# Nanobody loops against a *Clavibacter* pterin synthase family protein

The starting design was a 118-residue nanobody with no reliably modelled position on its target, a 6-pyruvoyl tetrahydropterin synthase family protein from *Clavibacter michiganensis*. All structures were computer-generated, and effects on binding were predicted from them rather than measured.

Target, possibly a single domain: MLNEQKYAISLVLTLTFHAAHVLEWHPGKCSRLHGHTYKIDVTVEGPLNANGVIADFDVLSPWLYQLLIEPLDHTLLNDLIPNPTAEHIGLHIMSEVEKHELPVTCIRLWETPETSVLVTRN

Starting nanobody: QVQLVESGGGLVQPGGSLRLSCVASGFIVPFYAINWFRQAPGKEREFVAGVEAYDGSAYYADSVKGRFTVSRDDAKNTVYLQMNSLKPEDTGVYYCKRDKTRYIPDLWGQGTQVTVSS

Co-folded model of the target and the binder:
């Protein structure tokens, strides 16, 4: 029956940006100016449309980039985000999601290929 | 403030035309499906036409196909309903609606009156 959902479905889009930051309190080299290629997974919720998709990726990705990523790309994050740890960067992005009332439920931010911060909407 | 505001209603003769506007504040229209509904006195709201999120594909109730056109202007954060060949049956209050998601509730505009006099 169409009224009984057996599964939840979401679209996950991966975007990247390059930015620098300084963690002045850090006892190691992170207290020096340094940069990362950040990878961010953006989870978008919505019903399937008549064509069986939540959204066309080619339509959705540029809008998410312009709203969430472009303001951070090629910047010094300290100018935008106090104490820009991966956790604070992730929280900042989720706050922009909420400010723009976007249908985004989850943000995963990768500072390195091995480590990430997950921010979920409650 | 998150809101939808309709305008462009009025009194028109049968066979005439009107263009309704639905202006959004506090959110970005292309991320949502935006639907037009209408309500005649004593009746429930009925679907008229809508535009899909993202690609902006239009869809219509059978009663208005070929006479009404919905469109979206992303730069103005506005959805339009062009109504041609109006009939007395089209009379009612026209509302625009942003459909809910799991975390974001339905949003309705205040409505704009369309009257097609016989």
């Amino acid at each position: 029956m169409l009224n009984e959902q057996k599964y939840a479905i979401s679209l996950v889009l991966t975007l990247t940006f390059h930015a620098a930051h300084v963690l002045e309190w850090h006892p190691g080299k992170c207290s020096r100016l340094h940069g990362h290629t950040y990878k961010i997974d953006v989870t978008v919720e919505g019903p399937l449309n008549a064509n069986g998709v939540i959204a066309d990726f080619d339509v959705l990705s540029p809008w998410l980039y312009q709203l969430l990523i472009e303001p951070l790309d090629h910047t010094l994050l300290n100018d935008l985000i106090p104490n820009p740890t991966a956790e604070h960067i992730g929280l900042h992005i989720m706050s922009e999601v909420e400010k723009h009332e976007l249908p985004v439920t989850c943000i995963r931010l990768w500072e390195t290929p091995e480590t990430s911060v997950l921010v979920t909407r409650n | 403030q998150v809101q939808l505001v309709e305008s462009g209603g009025g009194l028109v003769q049968p066979g005439g035309s009107l263009r309704l506007s639905c202006v959004a504040s506090g959110f970005i229209v292309p991320f949502y499906a935006i639907n037009w509904f209408r309500q005649a006195p004593g009746k429930e709201r009925e679907f008229v036409a809508g535009v899909e999120a993202y690609d902006g594909s239009a869809y219509y109730a059978d009663s208005v196909k070929g006479r009404f056109t919905v469109s979206r202007d992303d730069a103005k954060n506005t959805v339009y309903l062009q109504m041609n060949s109006l009939k007395p049956e089209d009379t009612g209050v026209y509302y625009c609606k942003r459909d809910k998601t799991r975390y974001i509730p339905d949003l309705w505009g205040q409505g704009t009156q369309v009257t097609v006099s016989s």

Numbering runs sequentially along each chain, not by an antibody scheme. Each step altered the baseline, the best design so far.

## The three binding loops

Step 1 made Tyr54→Glu in CDR2, where the tyrosine had no assignable contacts. The variant's predicted grip on the target was looser than before. It too lacked a dependable pose, so contacts could not explain the loss.

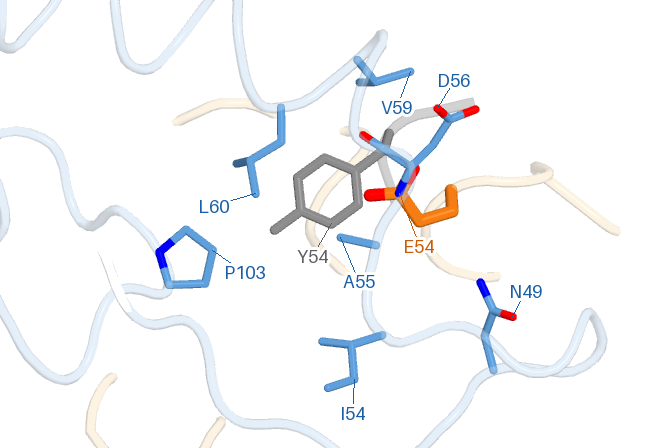
Tyr54→Glu near target Ile54, Ala55 and Leu60, with the old side chain gray, the new one orange and target residues blue. The close-ups each come from a single predicted structure, whose polar contacts are dashed; the description keeps to bonds found in a majority of the models.

Step 2 made Ile28→Trp in CDR1, again with no known partners. The modelled grip loosened. The larger side chain did not settle the nanobody, and the substitution was dropped.

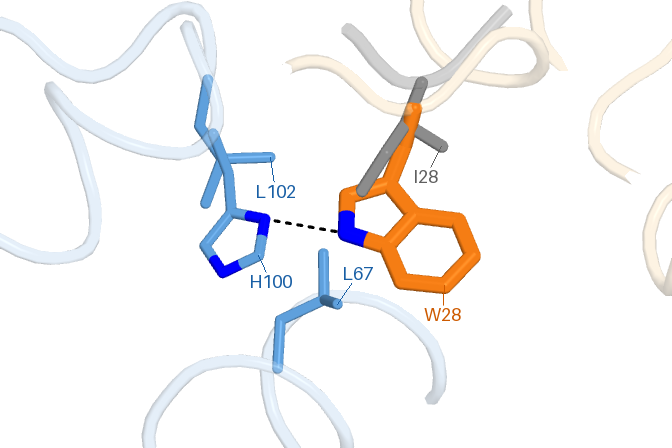
Ile28→Trp with target Leu67, His100 and Leu102.

Step 3 tried Tyr103→Phe, removing a hydroxyl from CDR3 of the unplaced baseline. Binding held steady, per the model. The pose stayed uncertain, and tyrosine was retained.

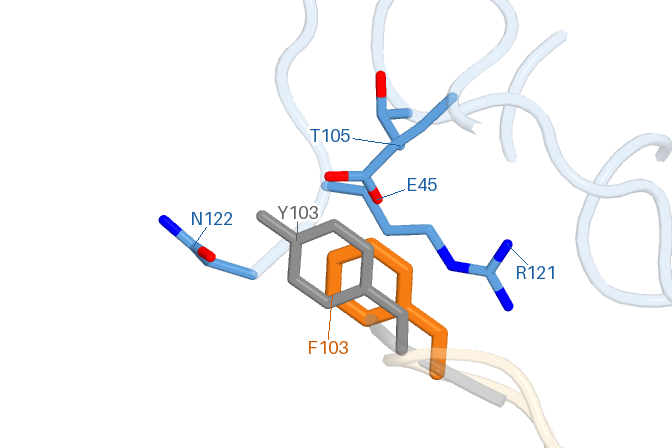
Tyr103→Phe with target Thr105, Arg121 and Asn122.

Step 4 combined Phe31→His + Asp55→Asn, in CDR1 and CDR2, neither with established contacts. In this model, the pair appeared to leave the nanobody worse at binding. No clear pose emerged, and their effects could not be separated.

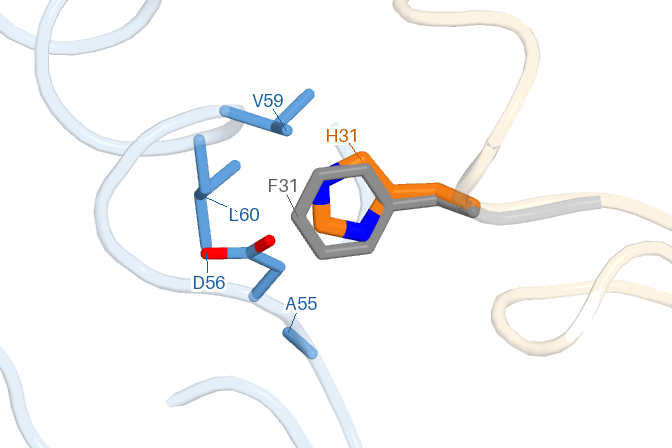
Phe31→His with target Ala55, Asp56, Val59 and Leu60, the old binder laid onto the new pose.

Step 5 changed that phenylalanine alone, with Phe31→Gln. The computed grip was looser than before. This hinted that a polar amide was a poor replacement for the ring, though no trustworthy interface showed why.

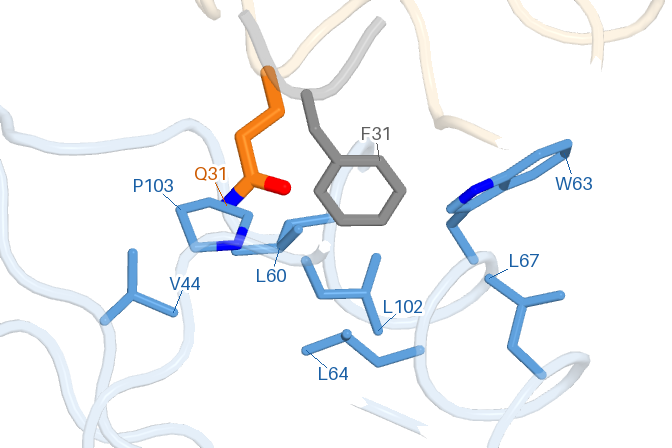
Phe31→Gln with target Leu60, Trp63, Leu64 and Leu102.

Step 6 made Pro30→Tyr at the neighbouring CDR1 position, also without defined partners. The predicted grip tightened greatly. The nanobody now took a definite pose, with Tyr30 against the target's helical Val59, Leu60 and Trp63. The broad ring probably covered hydrophobic surface that proline could not, and releasing proline's backbone constraint may have helped. This variant became the baseline.

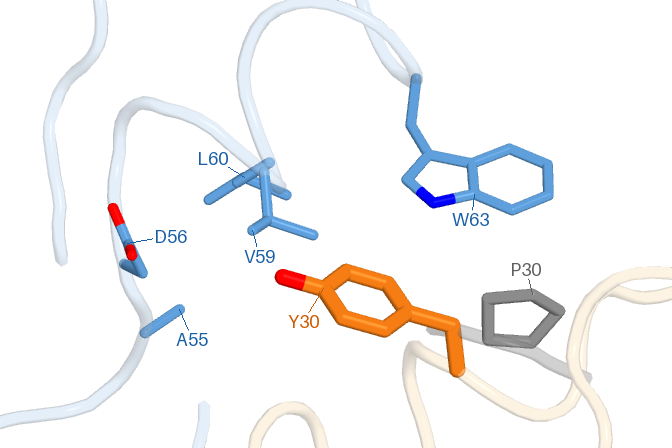
Pro30→Tyr with target Val59, Leu60 and Trp63.

Step 7 tried Tyr103→Phe in this new setting, where the tyrosine lay against target Thr105, Arg121 and Asn122. Modelled binding held steady. Phenylalanine kept the same neighbours, suggesting that the hydroxyl contributed little, and the baseline stood.

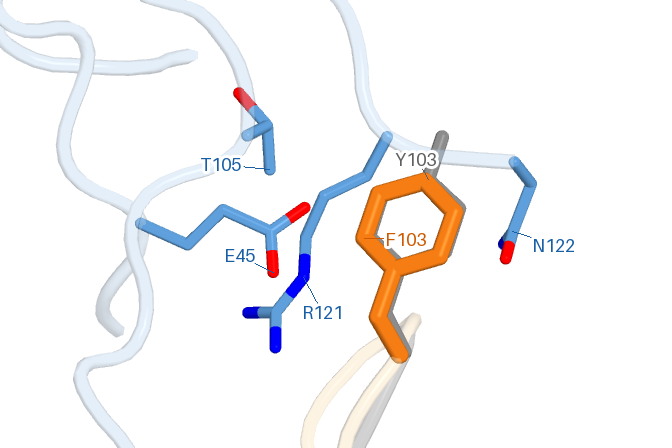
Tyr103→Phe with target Glu45, Thr105, Arg121 and Asn122.

## The target's helical patch and its rim

Step 8 combined Ile28→Thr + Tyr30→Arg. The isoleucine had rested on target Trp63 and Leu67, and the tyrosine on Val59, Leu60 and Trp63. In this model, the pair left the nanobody much worse at binding. The pose became uncertain again. Polar and charged groups probably suited this oily patch poorly, although neither substitution could be blamed alone.

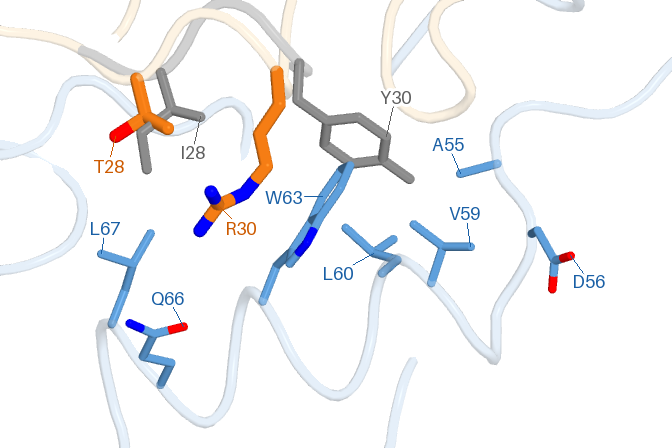
Ile28→Thr + Tyr30→Arg with target Val59, Leu60, Trp63 and Leu67.

Step 9 combined Phe31→Thr + Arg98→Ser. The phenylalanine had nestled among target Leu60, Leu64, Leu102 and Pro103, while the CDR3 arginine formed a salt bridge with target Glu101. The predicted grip was far looser than before. No reliable pose survived, and the loss of hydrophobic bulk, of the charge pair or of both could have been responsible.

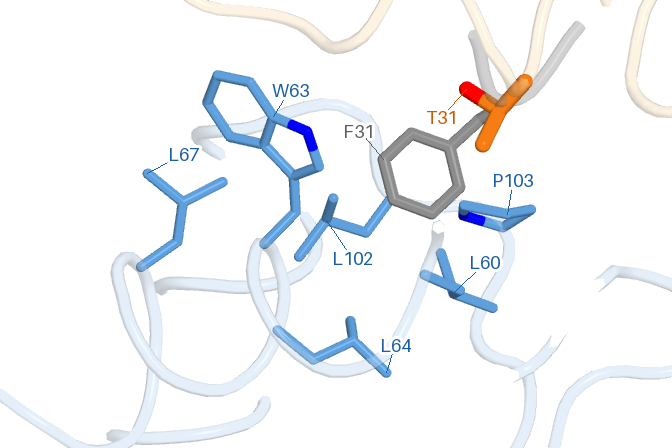
Phe31→Thr with target Leu60, Leu64, Leu102 and Pro103.

Step 10 made Phe31→Tyr, adding only a hydroxyl to the ring among those leucines. The computed grip loosened sharply, and the nanobody lost its defined placement. A buried hydroxyl needs both room and a hydrogen-bond partner, and this pocket may have offered neither. That reading also fitted the poor results with polar histidine, glutamine and threonine.

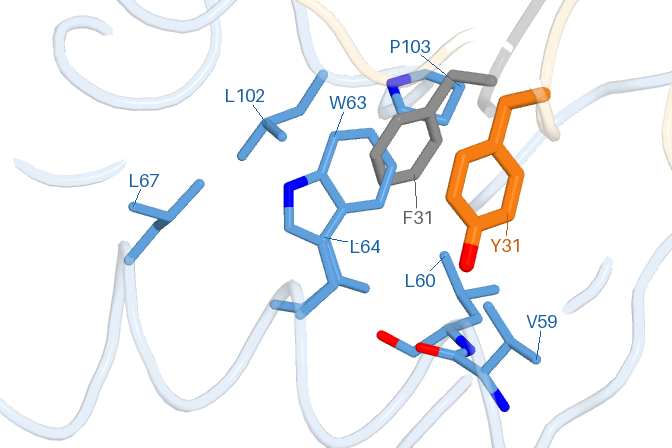
Phe31→Tyr with target Leu60, Trp63, Leu64 and Leu102.

Step 11 tried Gly26→Tyr + Tyr103→Arg. The CDR1 glycine had only grazed target Lys99, His100 and Glu101, while the tyrosine lay on Thr105, Arg121 and Asn122. Binding stayed about level, per the model. The nanobody's Tyr26 remained just as peripheral, and its Arg103 leaned on target Arg121 and hydrogen-bonded to the backbone of Arg121 and Asn122. Those bonds may have offset the lost ring packing. Neither substitution was kept.

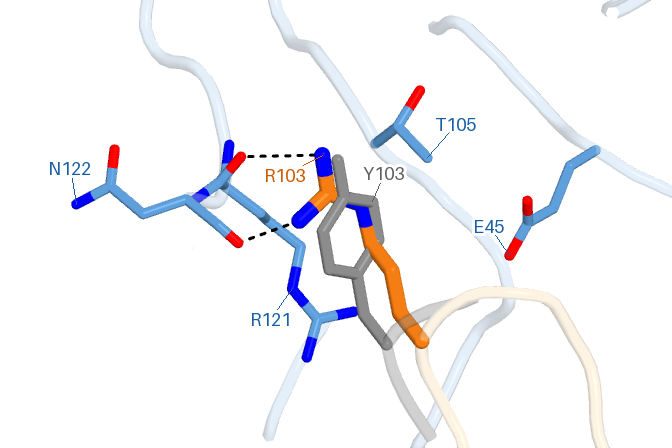
Tyr103→Arg with target Thr105, Arg121 and Asn122.

Step 12 made Ile28→Tyr, where the isoleucine touched target Trp63 and Leu67. In this model, the substitution appeared to make the nanobody better at binding. Tyrosine kept both partners and also reached target His100, probably by spanning the gap between helices. Size alone was not the explanation, since tryptophan had fared badly here, albeit in a design without a settled pose. Tyr28 joined Tyr30 in the baseline.

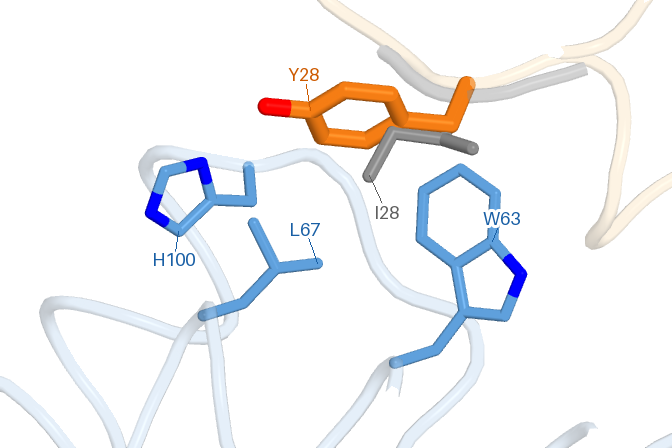
Ile28→Tyr with target Trp63, Leu67 and His100.

Step 13 made Tyr28→Thr, replacing the ring that touched target Trp63, Leu67 and His100. The variant's expected grip was looser than before. Threonine reached only Trp63, and the nanobody's Phe27 also lost contact with target Glu101. The side chain was probably too short to cover the patch.

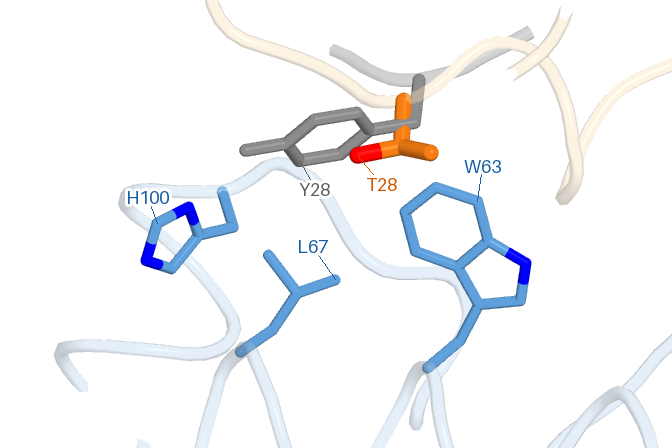
Tyr28→Thr with target Trp63, Leu67 and His100.

Step 14 revisited Phe31→Tyr, with the phenylalanine now contacting target Trp63 and Leu67 as well as Leu60, Leu64, Leu102 and Pro103. The modelled grip loosened greatly. The pose again became unreliable, supporting the inference that this pocket excluded a hydroxyl even with Tyr28 nearby.

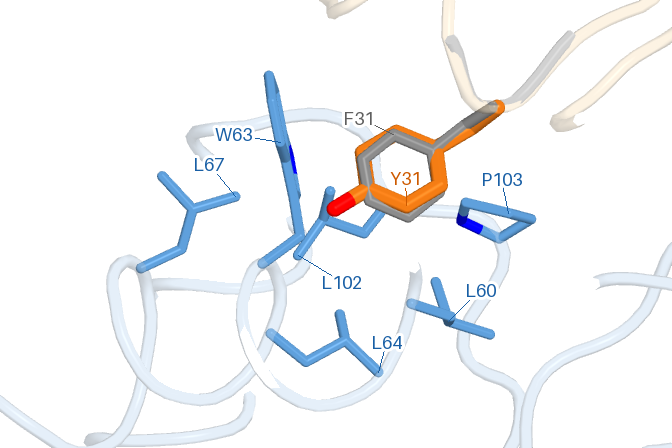
Phe31→Tyr with target Leu60, Trp63, Leu64, Leu67 and Leu102.

## The target's Glu45 and Glu101 loops and adjoining surfaces

Step 15 tried Phe27→Leu + Tyr54→Arg. The phenylalanine had lain against target Glu101. The tyrosine had packed with target Val44, Ile54 and Ala55 and hydrogen-bonded to the Glu45 backbone. Predicted binding dropped steeply, and no dependable pose remained. Charge may have been unwelcome at the nanobody's position 54, as the earlier glutamate also suggested, but the leucine's share was unknown.

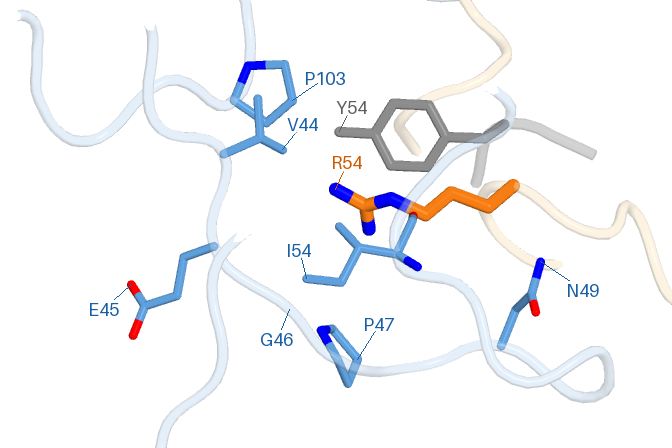
Tyr54→Arg with target Val44, Glu45, Pro47 and Ile54.

Step 16 combined Gly26→Ile + Arg102→His. The glycine had skimmed target Lys99, His100 and Glu101, while the CDR3 arginine held target Glu45 through a salt bridge and a backbone hydrogen bond. In this model, the pair left the nanobody no better or worse at binding. Histidine kept only the backbone bond, and Ile26 merely brushed target Lys99 and His100. The nanobody's Thr101 gained packing on Glu45, while its Phe27 left target Glu101. The salt bridge seemed dispensable, or its loss was compensated, and the baseline was unchanged.

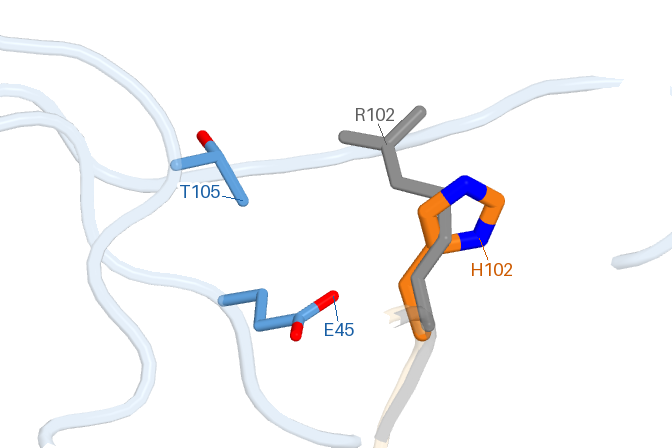
Arg102→His with target Glu45 and Thr105.

Step 17 made Tyr28→Asn, again replacing the ring against target Trp63, Leu67 and His100. The computed grip was looser than before. Like threonine, asparagine touched only Trp63, reinforcing the inference that a short polar side chain left too much surface uncovered.

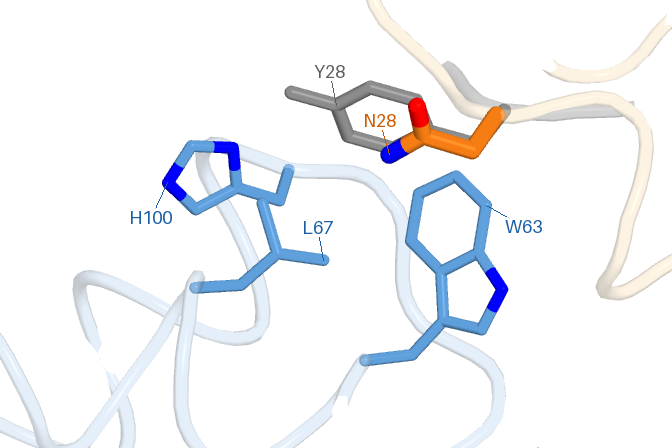
Tyr28→Asn with target Trp63, Leu67 and His100.

Step 18 combined Tyr32→Leu + Thr101→Ser. The CDR1 tyrosine had packed against target Pro103 and hydrogen-bonded to the Glu101 backbone, while the CDR3 threonine scarcely met target Glu45 and Pro103. The predicted grip tightened. Leucine kept only the proline contact, and serine made no consistent contact.

Elsewhere, the nanobody's Glu52 gained packing on target Pro47, its Ile104 reached target Leu102, and its Tyr103 bonded to the target's Arg121 backbone. Its Phe27 lost target Glu101, and its Arg102 lost the backbone bond to Glu45. Smaller side chains may have let the loops reseat, but neither substitution could be credited alone. Both were carried forward.

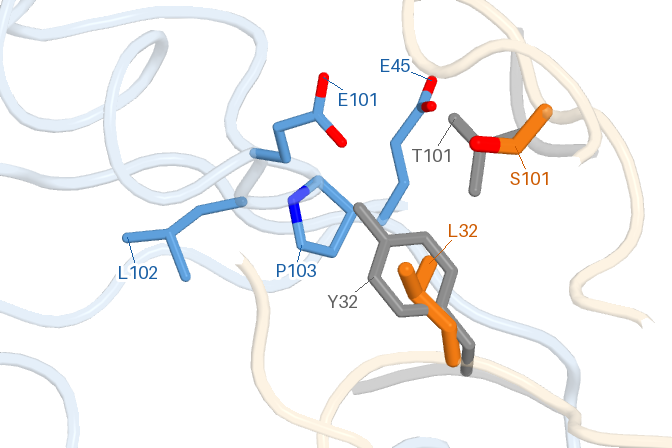
Tyr32→Leu + Thr101→Ser with target Glu45, Glu101, Leu102 and Pro103.

## The interface as a whole

The best design carried Ile28→Tyr + Pro30→Tyr + Tyr32→Leu + Thr101→Ser. It had a confidently modelled interface and was predicted to bind far better than the start.

Final nanobody: QVQLVESGGGLVQPGGSLRLSCVASGFYVYFLAINWFRQAPGKEREFVAGVEAYDGSAYYADSVKGRFTVSRDDAKNTVYLQMNSLKPEDTGVYYCKRDKSRYIPDLWGQGTQVTVSS

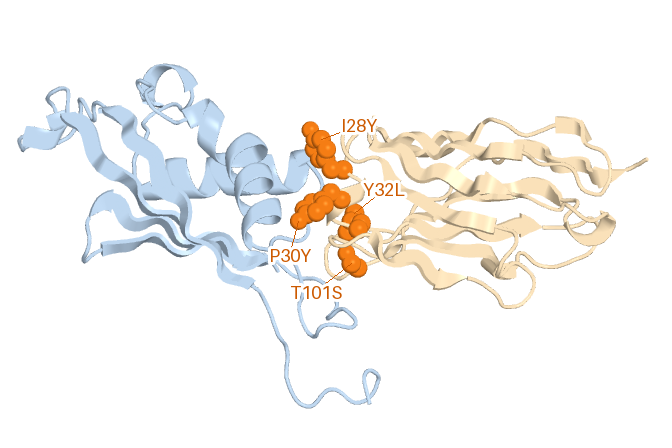
The final complex, with the target pale blue, the nanobody pale orange and side chains differing from the start as orange spheres.

The predictions favored aromatic CDR1 side chains on the target's hydrophobic helical patch. The nanobody's Tyr30 covered target Val59, Leu60 and Trp63 and bonded to the Leu60 backbone, while its Tyr28 spanned Trp63, Leu67 and His100. Its Phe31 filled the pocket lined by target Leu60, Trp63, Leu64, Leu67, Leu102 and Pro103, and no replacement tried there was tolerated.

Around this core, the favored design kept Tyr54 against target Ile54 and Ala55, with Arg98 and Arg102 paired to target Glu101 and Glu45 respectively, although the latter pairing seemed replaceable. The smaller Leu32 and Ser101 were favored as a pair, and nanobody positions 26 and 103 appeared permissive. The predictions argued against short polar residues at nanobody position 28, any polar group at 31 and, less certainly, charge at 30 or 54.